Side-chain swaps in a minibinder against Salmonella TolA

The target was the cell envelope integrity protein TolA from Salmonella enterica, with the modelled sequence: MMMAGLKIFRLMPFFLFLLAGSSSAAGDEANETDIINYTKVLKITIKNTGGSVFNAYKGKSCVLKMHIARDGSLLGFSTESGTPDLCNKLSDVMHNIKKLPAPPSDAIYDKFRDTHLSFTP

The starting design was a helical minibinder of 69 residues: DEEEDEKIIRKALKEVIEENGLDLDEETEEKIYDMSLDLYRYMKKKYGLDVDEEMFKKVVIETAEDVLN

Predicted starting complex, target first:
Amino acid sequence: MMMAGLKIFRLMPFFLFLLAGSSSAAGDEANETDIINYTKVLKITIKNTGGSVFNAYKGKSCVLKMHIARDGSLLGFSTESGTPDLCNKLSDVMHNIKKLPAPPSDAIYDKFRDTHLSFTP
Amino acid sequence: DEEEDEKIIRKALKEVIEENGLDLDEETEEKIYDMSLDLYRYMKKKYGLDVDEEMFKKVVIETAEDVLN
């Protein structure tokens, strides 16, 4: 009876557009996947750059605002909220960063050129 | 090389689970493993990053936070 559910047109047109169309659902999922992956890459890069500096701040958070160029150059940053000591250390680490991994596409750049990142060591 | 990456991600995942006292079912653990491996391969392919043991843990932690939240 699972095959009979696929013969009902309410499911078939829905799946046909997703599978055979312009990949609109796959496009949204690919963009969402790229957003998620790029966010993780940014967090991992900052954590790796800071190294042991962040070890004392496990369980703390700091909201980091960043301005990133298309080539990944760090144009500016500020810490907006969070644990003061962590935000101070994060600011020190960010001052040593000239370039982050570049956004992988123009669409990701448009999303991340002016972005807020919740940083949790 | 690919087989070694899989072993290292598995090791990092087990260490993260133990260090954080996580109680994961097999399906959730495999999901975190798969996403961690995909993120690592994405980082390596897109950015040519050489990854040491500590970076594997950071990859696993970021993935686990995404799956569990």

The site lay mainly along a helical stretch of TolA, where hydrophobic Tyr38, Val41 and Ile44 sat among Asp34, Asn37, Asn48 and a positively charged row of Lys40, Lys43 and Lys47. A neighboring target loop supplied Pro101, Ala102 and Pro104. Every structure and binding outcome here was computed, with nothing measured by experiment. Each round made one or more swaps in the parent, the best design up to that point, and was judged against it.

1. V59Y, in binder helix 3, lowered predicted affinity, and the starting design remained the parent. Val59 had only grazed target Ile44, and the tyrosine variant could not be placed reliably on TolA. The larger ring may have lacked room there.

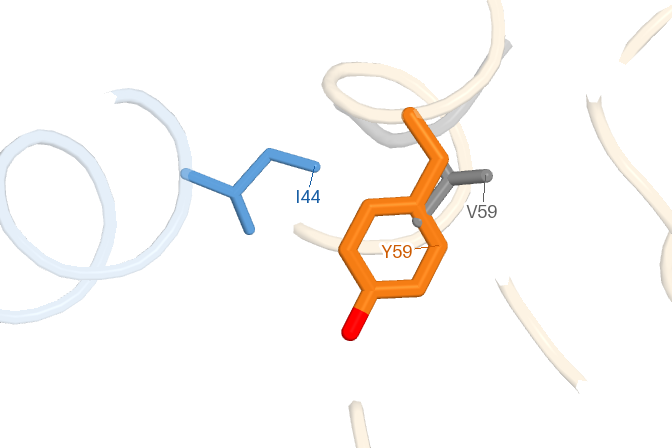
V59Y beside target Ile44, overlaid on the parent's pose, with the old side chain in gray, the new one in orange and target residues in blue. Here and below, any dashes link polar atoms that lie close in one sampled model; the discussion ignores those that don't recur across predictions.

2. E62Y, also in helix 3, was predicted to destabilize the complex and was dropped. Glu62 had rested against target Lys40, Lys43 and Ile44 and formed a salt bridge with Lys47. The variant had no dependable pose, but a neutral ring probably suited those lysines less well than a carboxylate.

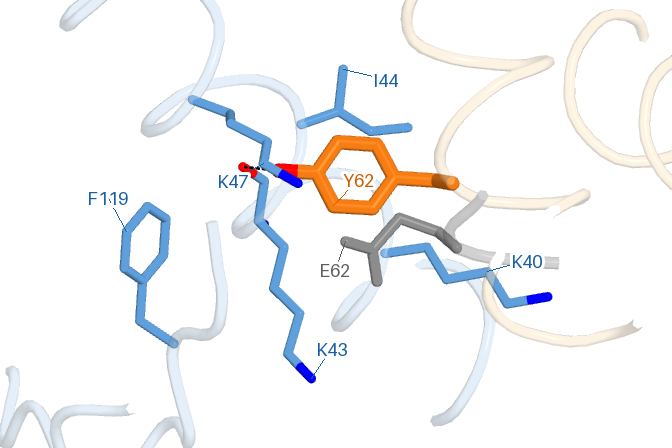
E62Y with target Lys40, Lys43, Ile44 and Lys47.

3. Y47F, in helix 2, left predicted affinity about the same, so the parent stood. Tyr47 had contacted target Val41 and Pro101 and hydrogen-bonded to the backbone of Ala102. Phenylalanine, lacking the hydroxyl, lost that bond but added contacts with target Tyr38 and Pro104, apparently an even trade.

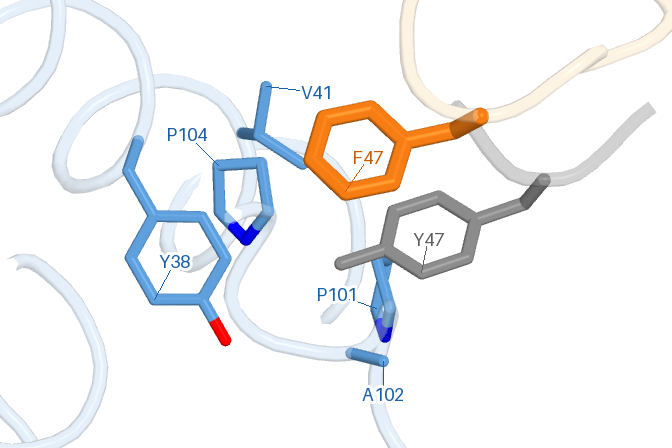
Y47F among target Tyr38, Val41, Pro101, Ala102 and Pro104.

4. With V59P/E62Y/T63R, all in helix 3, predicted affinity fell sharply, and the variant, which had no convincing pose, was discarded. Proline can break a helix, tyrosine removed the charge facing target Lys47, and arginine put a positive charge where Thr63 had brushed target Lys40. Any of these could have contributed.

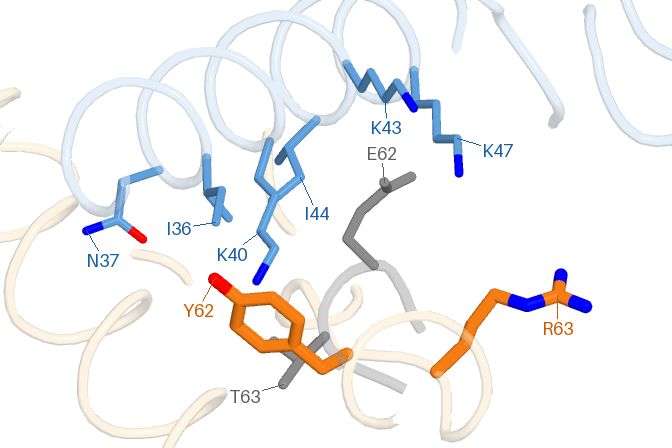
E62Y and T63R overlaid on the parent's pose, near target Asn37, Lys40, Lys43, Ile44 and Lys47.

5. M43L, in helix 2, was predicted to destabilize the complex greatly, so methionine stayed. Met43 had lain against target Ile44, while the leucine variant yielded no trustworthy arrangement. Both residues are hydrophobic, which suggested that methionine's reach and unbranched shape mattered.

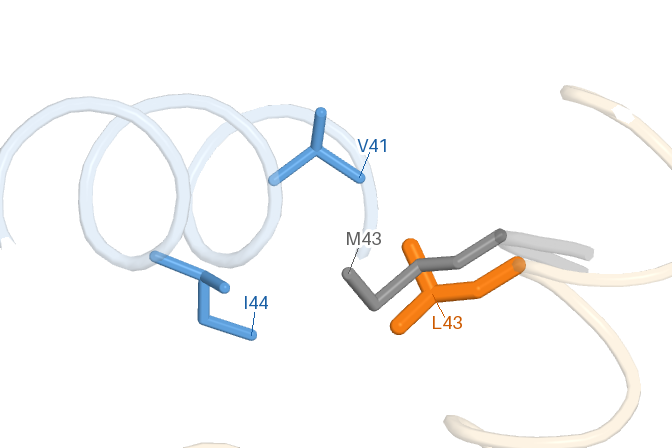
M43L next to target Val41 and Ile44.

6. Predicted affinity fell with L39W/K58I, and neither swap was kept. In helix 2, Trp39 retained leucine's contacts with target Asn37 and Lys40 and added Val41. In helix 3, Ile58 met target Ile44, Lys47 and Asn48, as lysine had. However, the binder shifted: its Tyr47 gained target Tyr38 but lost the backbone hydrogen bond, its Tyr42 left target Val41, and its Asp66 no longer packed against target Lys40. That displacement may have outweighed the gains.

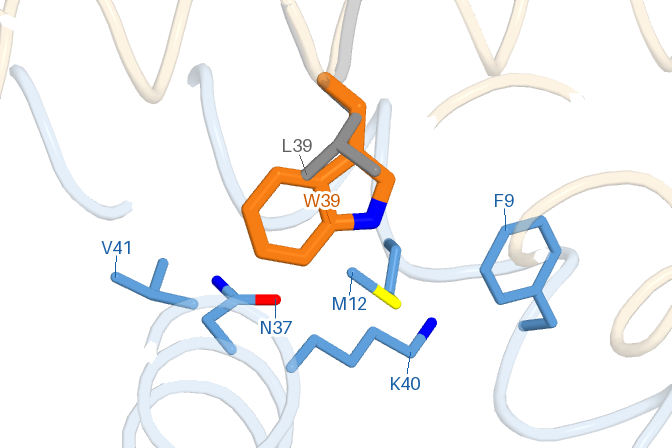
L39W near target Asn37, Lys40 and Val41, with the parent overlaid on the new pose.

7. Y47F/E62V/D66L brought a steep fall in predicted affinity and was set aside. No reliable pose emerged. In helix 3, Glu62 and Asp66 had formed salt bridges with target Lys47 and Lys40, respectively. Since Y47F alone had been neutral, replacing these acids with hydrophobic residues was the likelier cause.

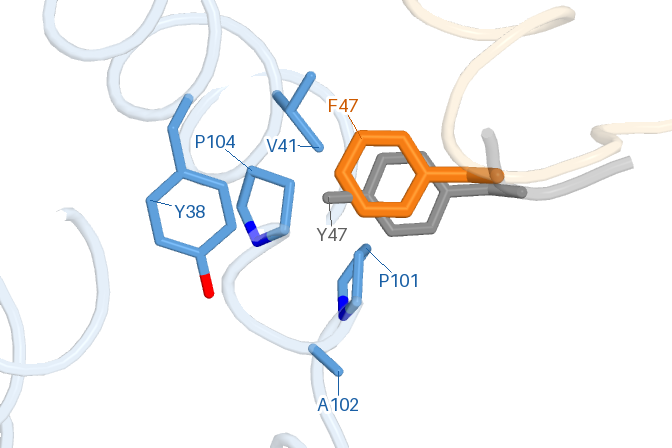
Y47F with target Tyr38, Val41, Pro101, Ala102 and Pro104.

8. Y42F, in helix 2, raised predicted affinity greatly, and this variant became the parent. Tyr42 had touched target Asn37 and Val41, whereas Phe42 also reached Asp34, Tyr38 and Pro104. Without a hydroxyl, which is costly to bury unpaired, the ring probably settled more fully against the target. Elsewhere, binder Lys58 gained a hydrogen bond to target Asn48, while binder Met43, Met55 and Lys58 each gave up some packing.

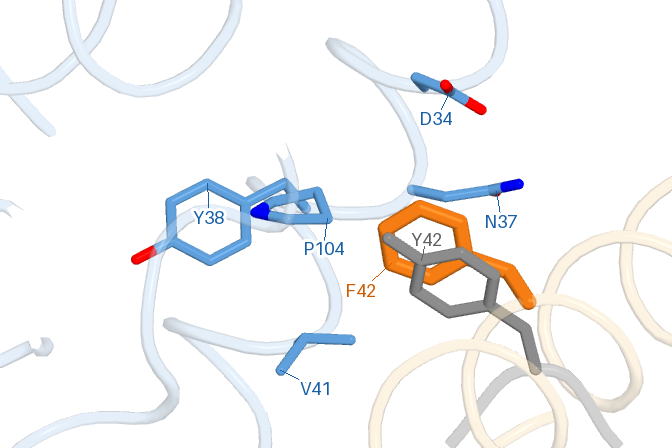
Y42F among target Asp34, Asn37, Tyr38, Val41 and Pro104.

9. Y47F/D66L was predicted to destabilize the complex severely, leaving the parent in place. The variant could not be positioned with confidence. Losing the acid that had paired with target Lys40 seemed the likelier problem, although Y47F had been tested alone only in the earlier parent.

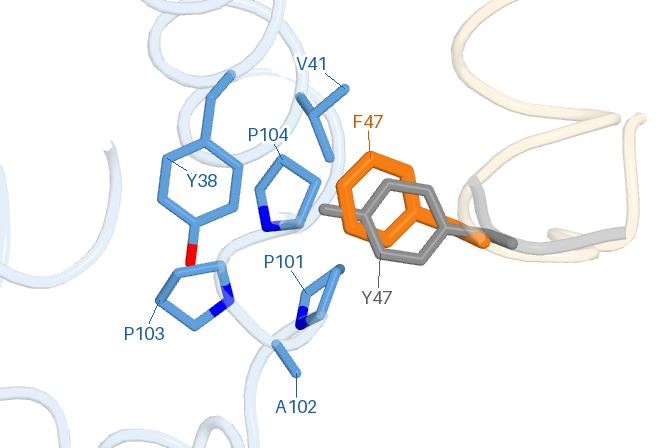
Y47F beside target Tyr38, Val41 and the loop from Pro101 to Pro104.

10. Predicted affinity fell a long way with K58N, and the parent kept its lysine. Like Lys58, Asn58 hydrogen-bonded to target Asn48, but it packed against Ile44 instead of Asn48. Binder Phe42 also lost touch with target Tyr38. These modest changes did not readily explain so large a fall.

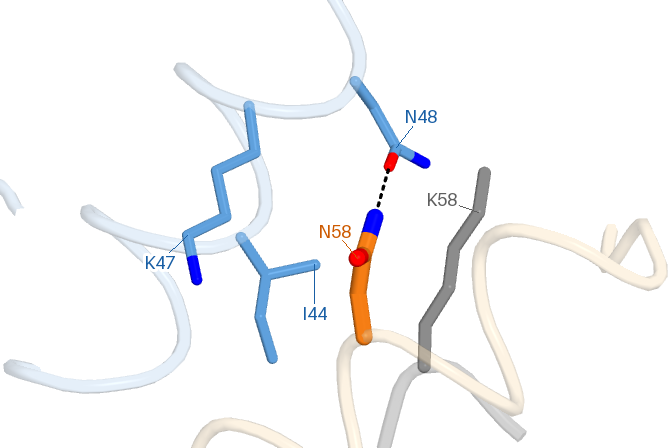
K58N with target Ile44, Lys47 and Asn48.

11. D1S/E30K/K58N lowered predicted affinity and was not carried forward. Binder positions 1, at the chain's start, and 30, in helix 2, made no lasting target contact before or after. Asn58 leaned on target Ile44 without lysine's hydrogen bond to Asn48. Binder Met43, Met55 and Val59 gained packing, perhaps too little to offset that lost bond and Phe42's withdrawal from target Asp34 and Tyr38.

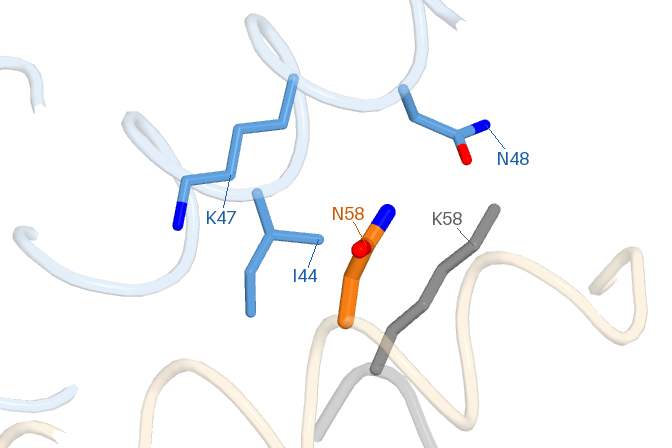
K58N near target Ile44, Lys47 and Asn48.

12. D1S/F42I/T63E was predicted to stabilize the complex, and all three swaps entered the parent. Ser1 made no steady contact, and Ile42 gave up phenylalanine's broad packing, merely skimming target Asn37. Glu63, however, turned threonine's slight contact with target Lys40 into packing and a salt bridge. As the pose shifted, binder Lys46 paired with target Asp34, and binder Met43 moved from target Val41 to Ile44. Binder Tyr47 exchanged target Pro101 and the Ala102 hydrogen bond for Pro104. The new charge pairs plausibly helped, though no swap was isolated.

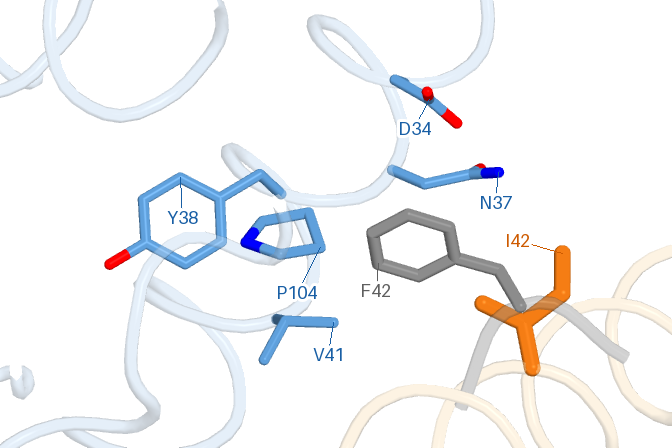
F42I with target Asp34, Asn37, Tyr38, Val41 and Pro104.

13. With N20E/Y47L, predicted affinity fell and the parent stood. In helix 1, Glu20 replaced asparagine's hydrogen bond to the target's own Lys58 with a salt bridge. Leu47 kept target Val41 and Pro104 but lost Tyr38. Binder Lys46 also lost target Pro104, while binder Met43 regained target Val41. Thinner packing without the aromatic ring may have cost more than the bridge offered.

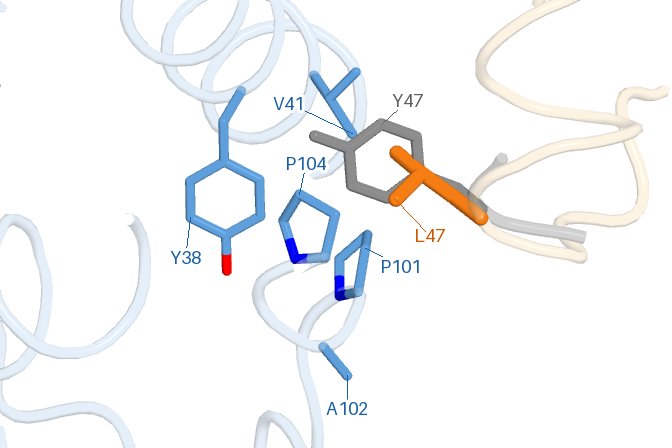
Y47L among target Tyr38, Val41, Pro101, Ala102 and Pro104.

14. Y47F/E62Q/E63D cut predicted affinity heavily and was rejected. Phe47 preserved tyrosine's contacts, but neutral Gln62 held only target Ile44, losing Lys40, Lys43 and the Lys47 salt bridge. The shorter Asp63 no longer engaged target Lys40, and binder Glu65 lost its own bridge to target Lys47. This pattern pointed to the broken charge pairs.

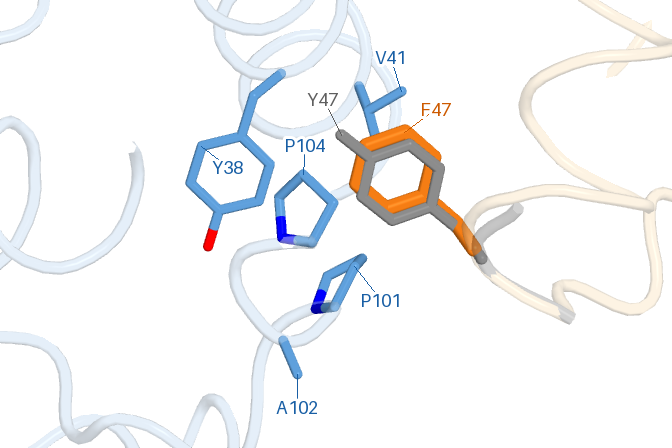
Y47F near target Tyr38, Val41, Pro101, Ala102 and Pro104.

15. K58D/E62Y/E63I was predicted to destabilize the complex strongly and went no further. Asp58 added a salt bridge to target Lys47 and a hydrogen bond to Asn48, where lysine had only packed. Yet Tyr62 kept glutamate's packing without its bridge, Ile63 lost target Lys40, and binder Glu65 and Asp66 lost their bridges too. An acid at position 58 apparently could not replace those further along helix 3.

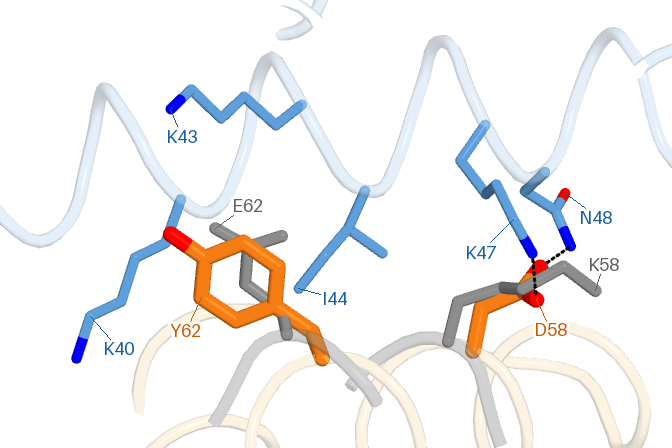
E62Y and K58D with target Lys40, Lys43, Ile44, Lys47 and Asn48.

16. Predicted affinity fell steeply with Y47I/E62D, so the parent was retained. No credible pose was available to explain why. Isoleucine removed the ring that had met target Tyr38, Val41 and Pro104, while aspartate kept glutamate's charge but may have fallen short of target Lys47.

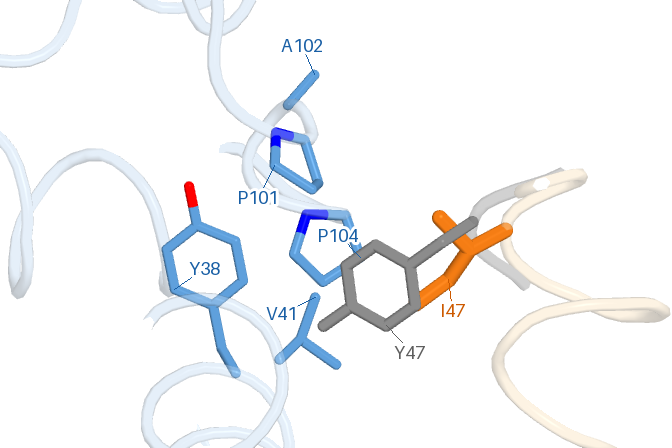
Y47I overlaid on the parent's pose, with target Tyr38, Val41, Pro101, Ala102 and Pro104.

17. L49F/M55I/E63D produced a large fall in predicted affinity and was dropped. In a binder loop, Phe49 added target Val41 to leucine's contact with Pro101. In helix 3, Ile55 kept target Asn48 but lost methionine's contact with Ile44. Asp63 still bridged to target Lys40 but no longer packed against it, and binder Glu65 lost its bridge to target Lys47. These losses may have outweighed the added packing, including some from binder Tyr47 and Lys58.

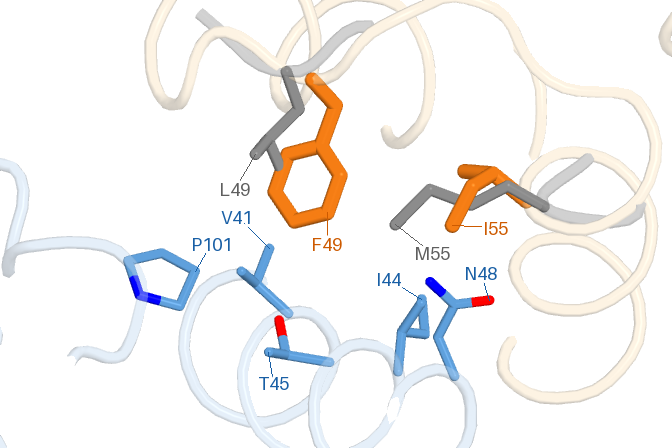
L49F and M55I near target Val41, Ile44, Thr45, Asn48 and Pro101, with the parent overlaid on the new pose.

18. With F56A/K58N, both in helix 3, predicted affinity rose, and the variant became the parent. Neither Phe56 nor Ala56 made steady contact with TolA. Asn58 kept lysine's packing against target Lys47 and now hydrogen-bonded to Asn48, while binder Met43 added target Val41. Because K58N alone had hurt in round 10, the gain may have depended on F56A, on the pose inherited from round 12, or on both.

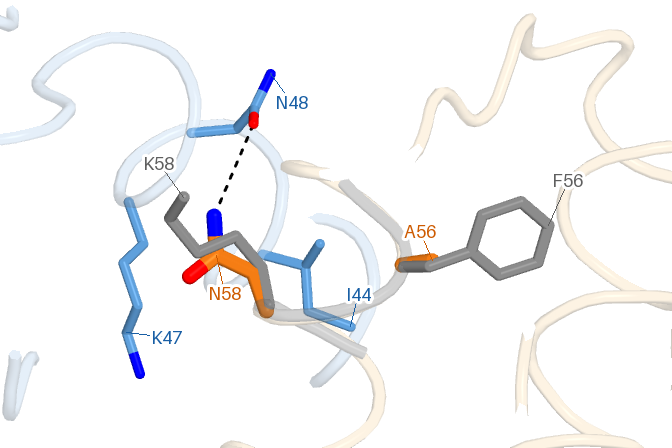
K58N and F56A with target Ile44, Lys47 and Asn48.

The best design came from round 18 and carried D1S/Y42I/F56A/K58N/T63E. It had a confidently modelled interface and far higher predicted affinity than the start: SEEEDEKIIRKALKEVIEENGLDLDEETEEKIYDMSLDLYRIMKKKYGLDVDEEMAKNVVIEEAEDVLN

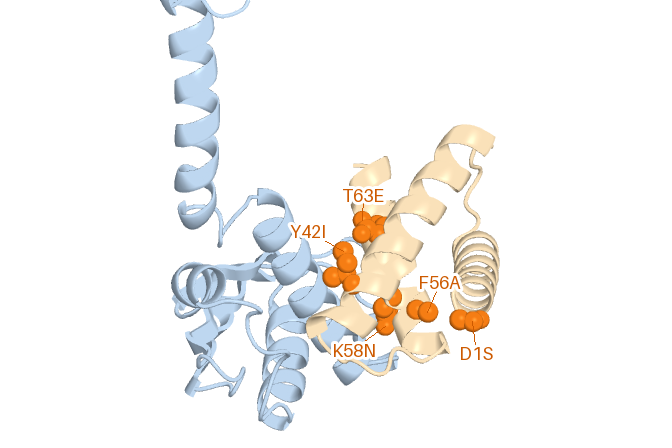
The whole final complex, with TolA in pale blue, the binder in pale orange and side chains that differ from the start as orange spheres.

Against this target, the predictions favored an acidic face on binder helix 3, with Glu62 paired to target Lys47, and Glu63 and Asp66 to target Lys40. Beside it they favored hydrophobic packing: binder Met43 and Tyr47 met target Val41, and binder Met43, Met55 and Val59 covered target Ile44. An aromatic ring suited binder position 47, with its hydroxyl dispensable in the one isolated test. Around this center, binder Leu39 lay against target Asn37 and Lys40, Leu49 against target Pro101, and Lys46 paired with target Asp34.

Other binder positions depended on context. Phenylalanine clearly outranked tyrosine at 42, yet isoleucine was tolerated in a shifted pose, and asparagine at 58 was favored only alongside Ala56 in the later parent. The predictions argued against leucine at 43 and tyrosine at 59 or 62. On the less direct evidence of combined swaps, they also discouraged aliphatic residues at 47, proline within helix 3, and shortening or neutralizing the acids that faced TolA's lysines.